The target was a bacterial VanZ-like domain-containing protein. Its site was a largely helical, hydrophobic surface, with a few loops and several basic side chains.

Target sequence: MNLPRNRFILLSALWFAGSIYSLLFKAAETAPPPFPHFDKVAHLALFFAQIWLLTKAFRTDNRPIPYRSLMVFALCFALFSECAQAWFTATRTGSLGDVLADLTGAALALFTARAACRPD

Starting sequence of the 69-residue minibinder: MIGQVAGLILILQDVIDDLEDEADYSKHHDPKRAKMAKTLVKIYTKARAFAIKTLEKMIAADEAHHLHQ

Predicted structure:
Amino acid sequence: MNLPRNRFILLSALWFAGSIYSLLFKAAETAPPPFPHFDKVAHLALFFAQIWLLTKAFRTDNRPIPYRSLMVFALCFALFSECAQAWFTATRTGSLGDVLADLTGAALALFTARAACRPD
Amino acid sequence: MIGQVAGLILILQDVIDDLEDEADYSKHHDPKRAKMAKTLVKIYTKARAFAIKTLEKMIAADEAHHLHQ
């Protein structure tokens, strides 16, 4: 499967890089969150935005959204990010919640893209 | 993190715009699909409003922290 050539694939790459930096800097930051469970909401939002931008990249070129490939990508990234976080923390209790938030965000983006995409 | 919340607000606007376009396109052909799209517009409009409030809170907190010196 070749990737689309448009501004949304560029935006998706920038978002991906920003997500990696946020995960690394969040581990180094001690600032209090703006509300309880902000970490879970952030995980959901990061993955939602990531998958949405990817769906836009395919849709902009009038290509079908590769739902299976995008869900596999989301799962791989969620597991990778949890492994990276596990190396910096002594606890594993929060990692299951993070993966669920990640996958929920990805699933919402795919559902929303399907709802916005013409089945022609 | 403040930058990504700002980016999310823009992404949510793109989501809302696409859903509104689909709702308008399908309203006569497939009213069930148009209703789903309109419902999602309402949900994501509220989500975008919440993201804006969160961004304002994060900026205010950041300013207070720097004033601490």

The binder lay against this site with two helices. Each trial made one substitution in the current lead, the best design up to that point. All structures and changes in binding were computed, and none was checked by measurement.

Our model estimated that changing binder Gln4 to Asn, early in the first helix, boosted binding. Glutamine had rested against target Trp15 and Gly18 and hydrogen-bonded to Ser22. Asparagine, one methylene shorter, kept that bond and met target Leu46 instead, perhaps a more comfortable fit. This variant became the current lead.

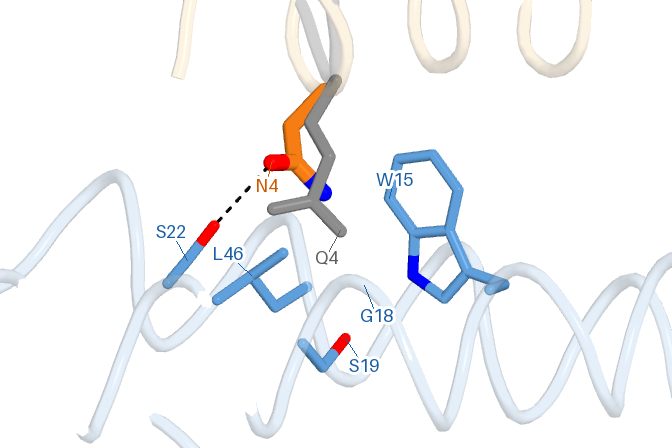
Gln4 to Asn, with the old side chain gray, the new one orange, and target Trp15, Gly18, Ser22 and Leu46 blue. These views use one predicted model apiece and draw its polar contacts as dashes; the discussion ignores those that don't recur across predictions.

Introducing Glu63 to Ile, late in the binder's second helix, increased its predicted affinity. Neither side chain touched the target consistently. Binder Met58 regained its original contact with target Phe38, but the contacts offered no direct explanation. The substitution was carried forward.

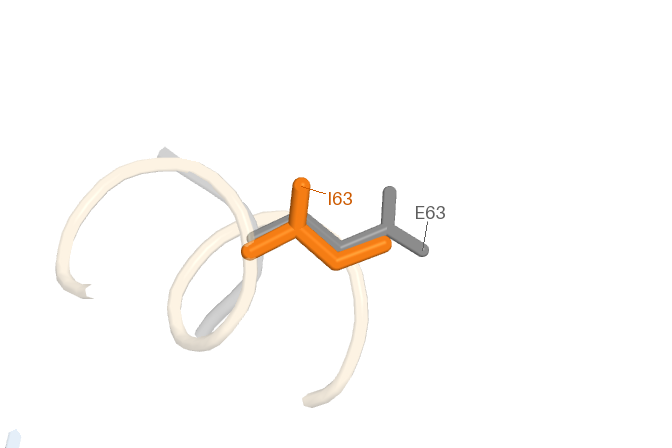
Glu63 to Ile, with no target residue near enough to draw.

With Asp18 to Phe in its first helix, the modelled binder appeared to bind less tightly. Aspartate had formed salt bridges with target Lys56 and Arg59. The ring still touched target Trp52 and lay against Arg59 and Ala116, but this packing probably could not repay the lost charge pairing. Asp18 stayed.

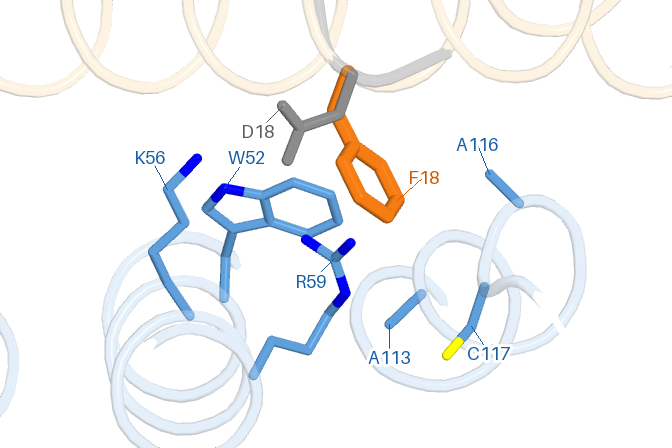
Asp18 to Phe, beside target Trp52, Lys56, Arg59 and Ala116.

Our model estimated that Leu8 to Glu, also in the first helix, greatly diminished binding. Leucine had sat against target Ala45, while the variant could not be placed reliably. Burying a charge on a nonpolar surface was a plausible cause, and the lead kept leucine.

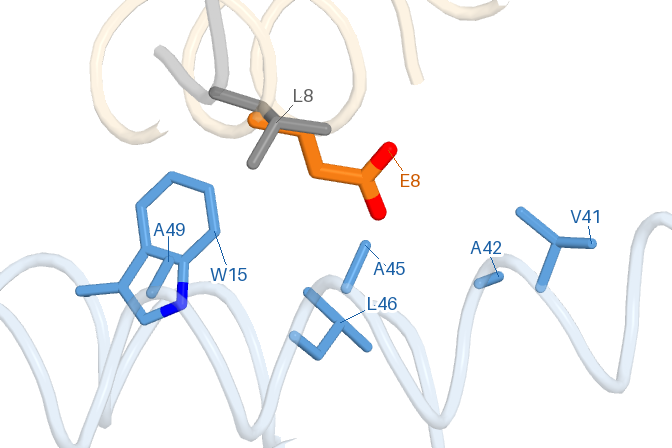
Leu8 to Glu, laid onto the earlier design's pose near target Ala45, Leu46 and Ala49.

Introducing Arg33 to Lys into the second helix left predicted affinity about the same. Arginine had hydrogen-bonded to the backbone of target Arg114 and Ala115. Lysine kept the packing against Ala115 and bonded to the backbone of target Cys117, apparently an even trade. The lead was unchanged.

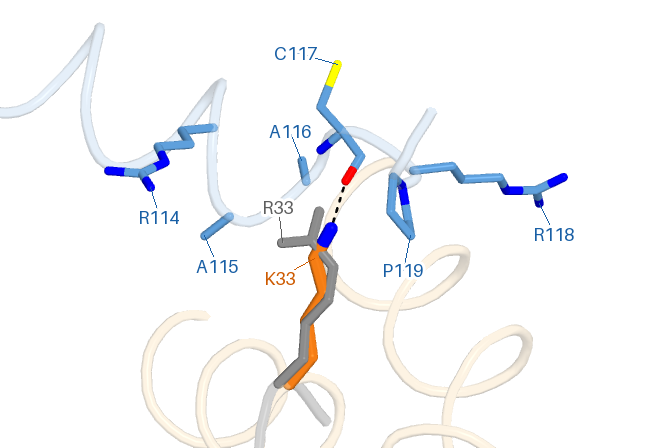
Arg33 to Lys, beside target Arg114, Ala115 and Cys117.

With Met36 to Phe in the second helix, the binder was predicted to bind about as tightly. The ring preserved methionine's contact with target Phe111 and also reached Ala115. The extra contact brought no evident benefit, so Met36 remained.

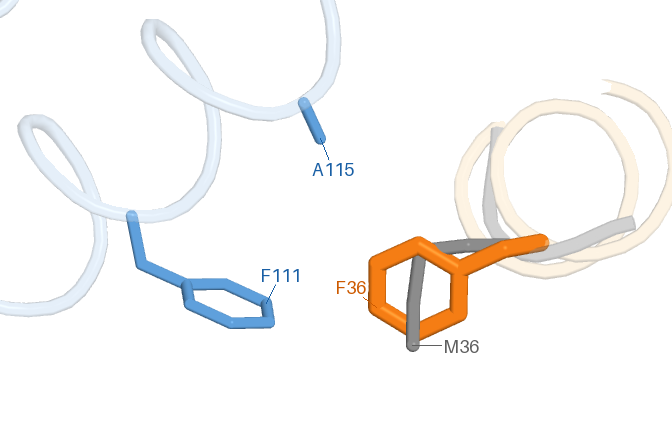
Met36 to Phe, beside target Phe111 and Ala115.

Our model estimated that returning binder Asn4 to Gln diminished binding. The longer amide still bonded to target Ser22 but shifted from Leu46 back to Trp15 and Gly18. Binder Lys57 also lost a hydrogen bond to the backbone of target Pro34. This agreed with the first trial, and Asn4 stayed.

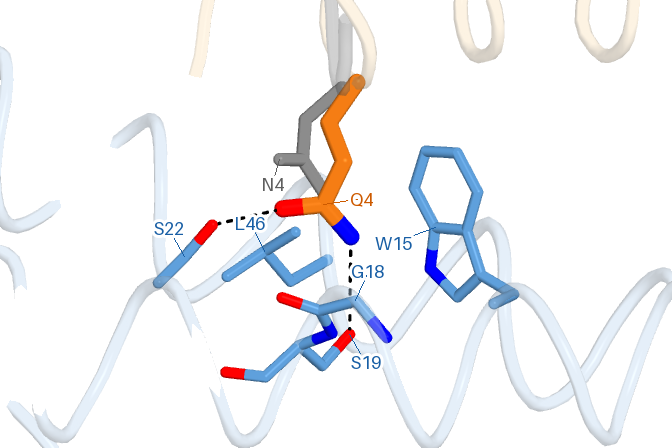
Asn4 to Gln, beside target Trp15, Gly18, Ser22 and Leu46.

Introducing Leu8 to Phe into the binder left its computed affinity essentially unchanged. Phenylalanine met target Ala45 just as leucine had, suggesting that this spot could accept a larger nonpolar group without rewarding it. It was not adopted.

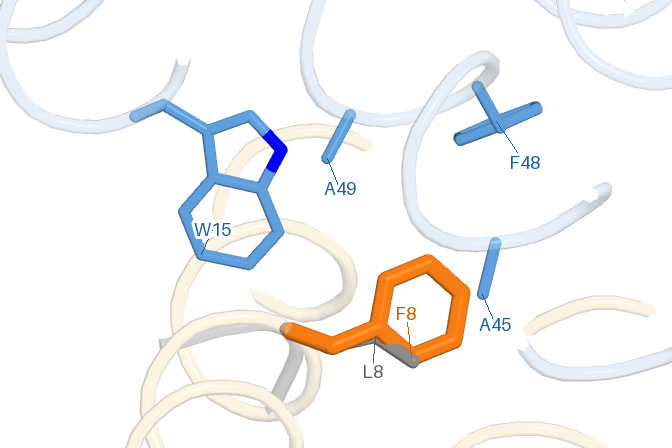
Leu8 to Phe, beside target Ala45, Phe48 and Ala49.

With Met1 to Leu in its N-terminal loop, the binder was predicted to bind far less tightly. Leucine retained the contact with target Phe38 and added Lys26, while binder Lys57 lost its bond to target Pro34. A branched side chain may have fitted less well than flexible methionine, though the contacts hardly explained so large a drop. Met1 was kept.

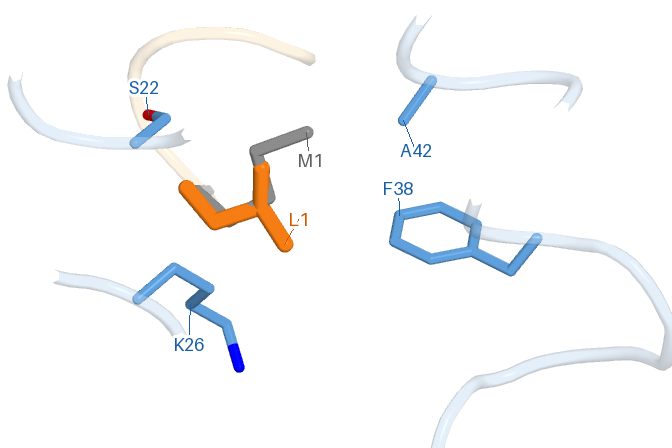
Met1 to Leu, beside target Lys26 and Phe38.

Our model estimated that binder Met36 to Tyr made little difference to binding. Like phenylalanine, tyrosine touched target Ala115 as well as Phe111, but binder Leu40 lost its own contact with Phe111. Neither aromatic replacement entered the lead.

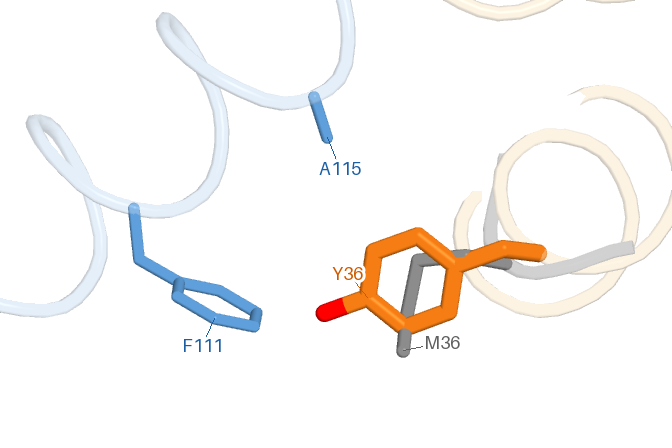
Met36 to Tyr, beside target Phe111 and Ala115.

Introducing Val15 to Ile, midway along the binder's first helix, left predicted affinity about level. Both side chains nestled against target Phe48 and Trp52. The added carbon seemed tolerable, although binder Leu8 and Leu19 lost touch with target Ala45 and Thr112, respectively. Valine remained.

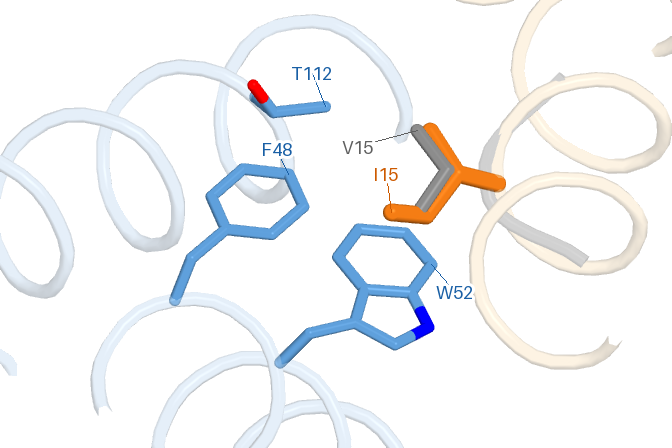
Val15 to Ile, beside target Phe48, Trp52 and Thr112.

With Asn4 to His, the modelled binder appeared to bind less tightly. Histidine kept the contacts with target Ser22 and Leu46, touched Trp15 and Gly18, and hydrogen-bonded to the backbone of Gly18 and Ser19. Yet binder Lys57 again lost its bond to target Pro34, so the larger side chain may have shifted how the binder sat. Asn4 was retained.

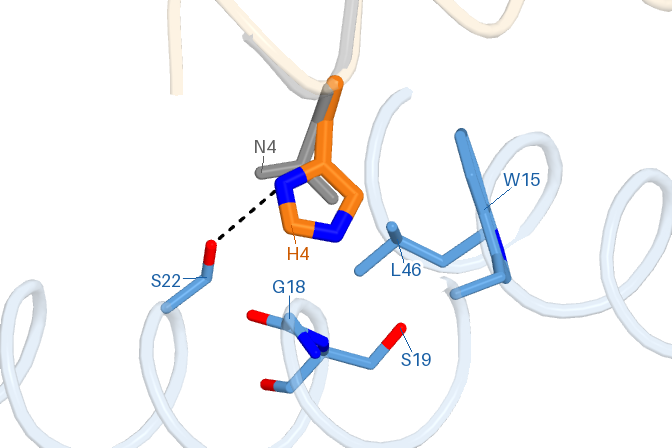
Asn4 to His, beside target Trp15, Gly18, Ser19, Ser22 and Leu46.

Our model estimated that Gly7 to Tyr, in the first helix, sharply diminished binding. Glycine had only grazed target Trp15. Tyrosine pressed against it, but binder Asn4, Leu8 and Lys57 lost interactions with target Leu46, Ala45 and Pro34, respectively. The ring probably propped the surfaces apart, and the lead kept glycine.

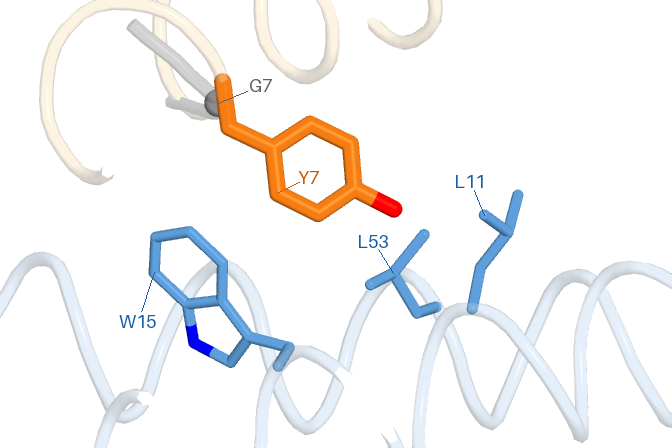
Gly7 to Tyr, beside target Leu11, Trp15 and Leu53.

Introducing Leu8 to Tyr into the binder decreased its predicted affinity. Tyrosine reached target Ala49 in addition to Ala45. Since phenylalanine had been tolerated and glutamate had not, the likely problem was a polar hydroxyl in nonpolar surroundings. Leu8 stayed.

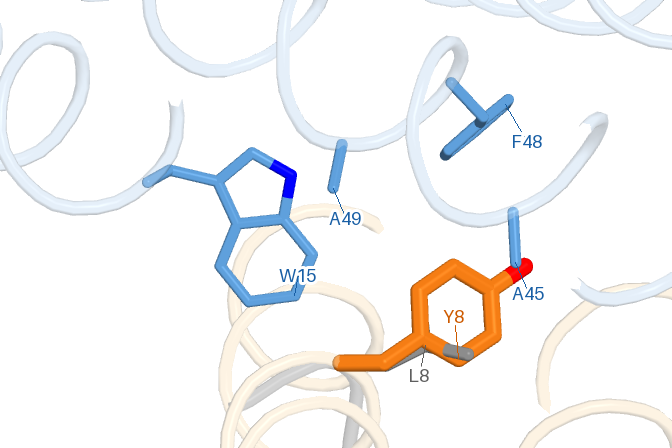
Leu8 to Tyr, beside target Ala45, Phe48 and Ala49.

With Ala37 to Leu in the second helix, the binder was predicted to bind more tightly. Alanine had made no lasting contact, whereas leucine reached target Ala115. Binder Leu19 and Arg33 stopped packing against that residue, and Arg33 lost its bond to target Arg114. Leucine may simply have covered this patch better, and it joined the current lead.

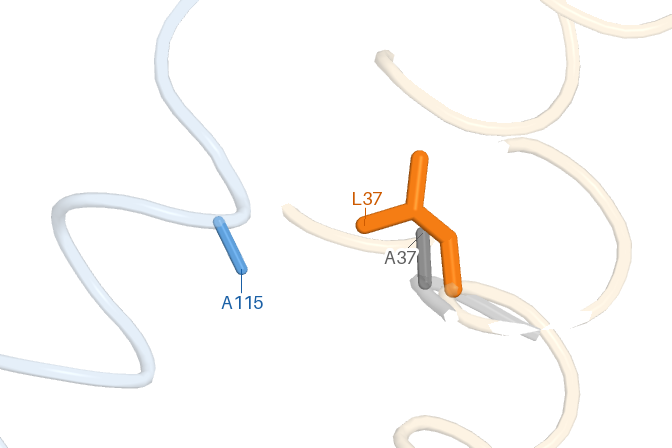
Ala37 to Leu, beside target Ala115.

Our model estimated that binder Val15 to Arg greatly diminished binding. Arginine still lay against target Phe48 and Trp52, reached Ala109 and hydrogen-bonded to Thr112. Despite some gains elsewhere, binder Asp18 lost its salt bridge to target Arg59, and binder Leu19 and Leu37 left target Ala116 and Ala115. A long, charged side chain on this aromatic patch probably unsettled its neighbours, and it was discarded.

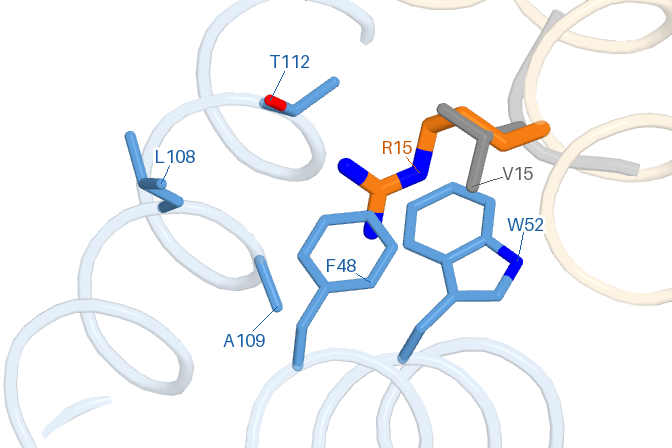
Val15 to Arg, beside target Phe48, Trp52, Ala109 and Thr112.

The best design overall carried Gln4 to Asn, Glu63 to Ile and Ala37 to Leu. It was predicted to bind far better than the starting design, with a confidently modelled interface.

Final sequence: MIGNVAGLILILQDVIDDLEDEADYSKHHDPKRAKMLKTLVKIYTKARAFAIKTLEKMIAADIAHHLHQ

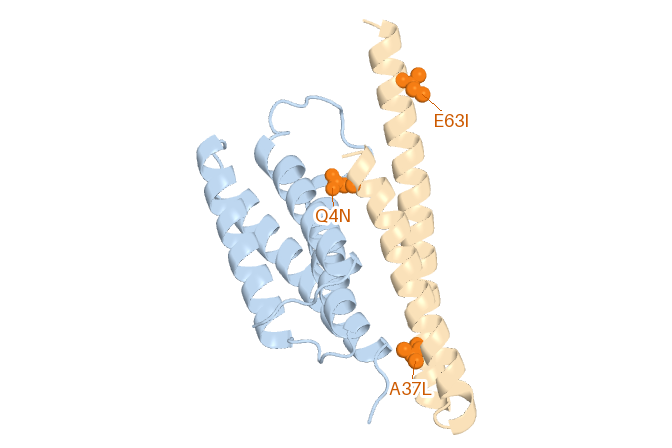
The final complex, with the target pale blue, the binder pale orange and the substituted side chains as orange spheres.

The predictions favored a binder with a nonpolar centre. On the first helix, Leu8, Ile11 and Val15 together covered target Trp15, Ala45, Phe48, Ala49, Trp52 and Leu53, with phenylalanine tolerated at binder position 8 and isoleucine at 15. Further along, binder Asp14, Asp18 and Glu22 paired with the target's basic Lys56, Arg59 and Arg118. Near its N terminus, the binder fared best with methionine at position 1, a short amide at 4 and glycine at 7.

On the second helix, the predictions favored leucine at 37, facing target Ala115, and isoleucine at 63, for unclear reasons, while positions 33 and 36 tolerated the replacements tried. Binder Leu40 and Tyr44 met target Phe111, Phe48 and Thr112, and binder Phe50, Thr54, Lys57 and Met58 covered the target's Pro34 to Phe38 stretch, though none of these was varied.

The changes to avoid were charge or a hydroxyl at binder position 8, a long charged side chain at 15, added bulk at 4 or 7, leucine at 1 and loss of the acid at 18. Extra contacts at one residue often came with weaker predicted binding, so each substitution was best judged across the whole interface.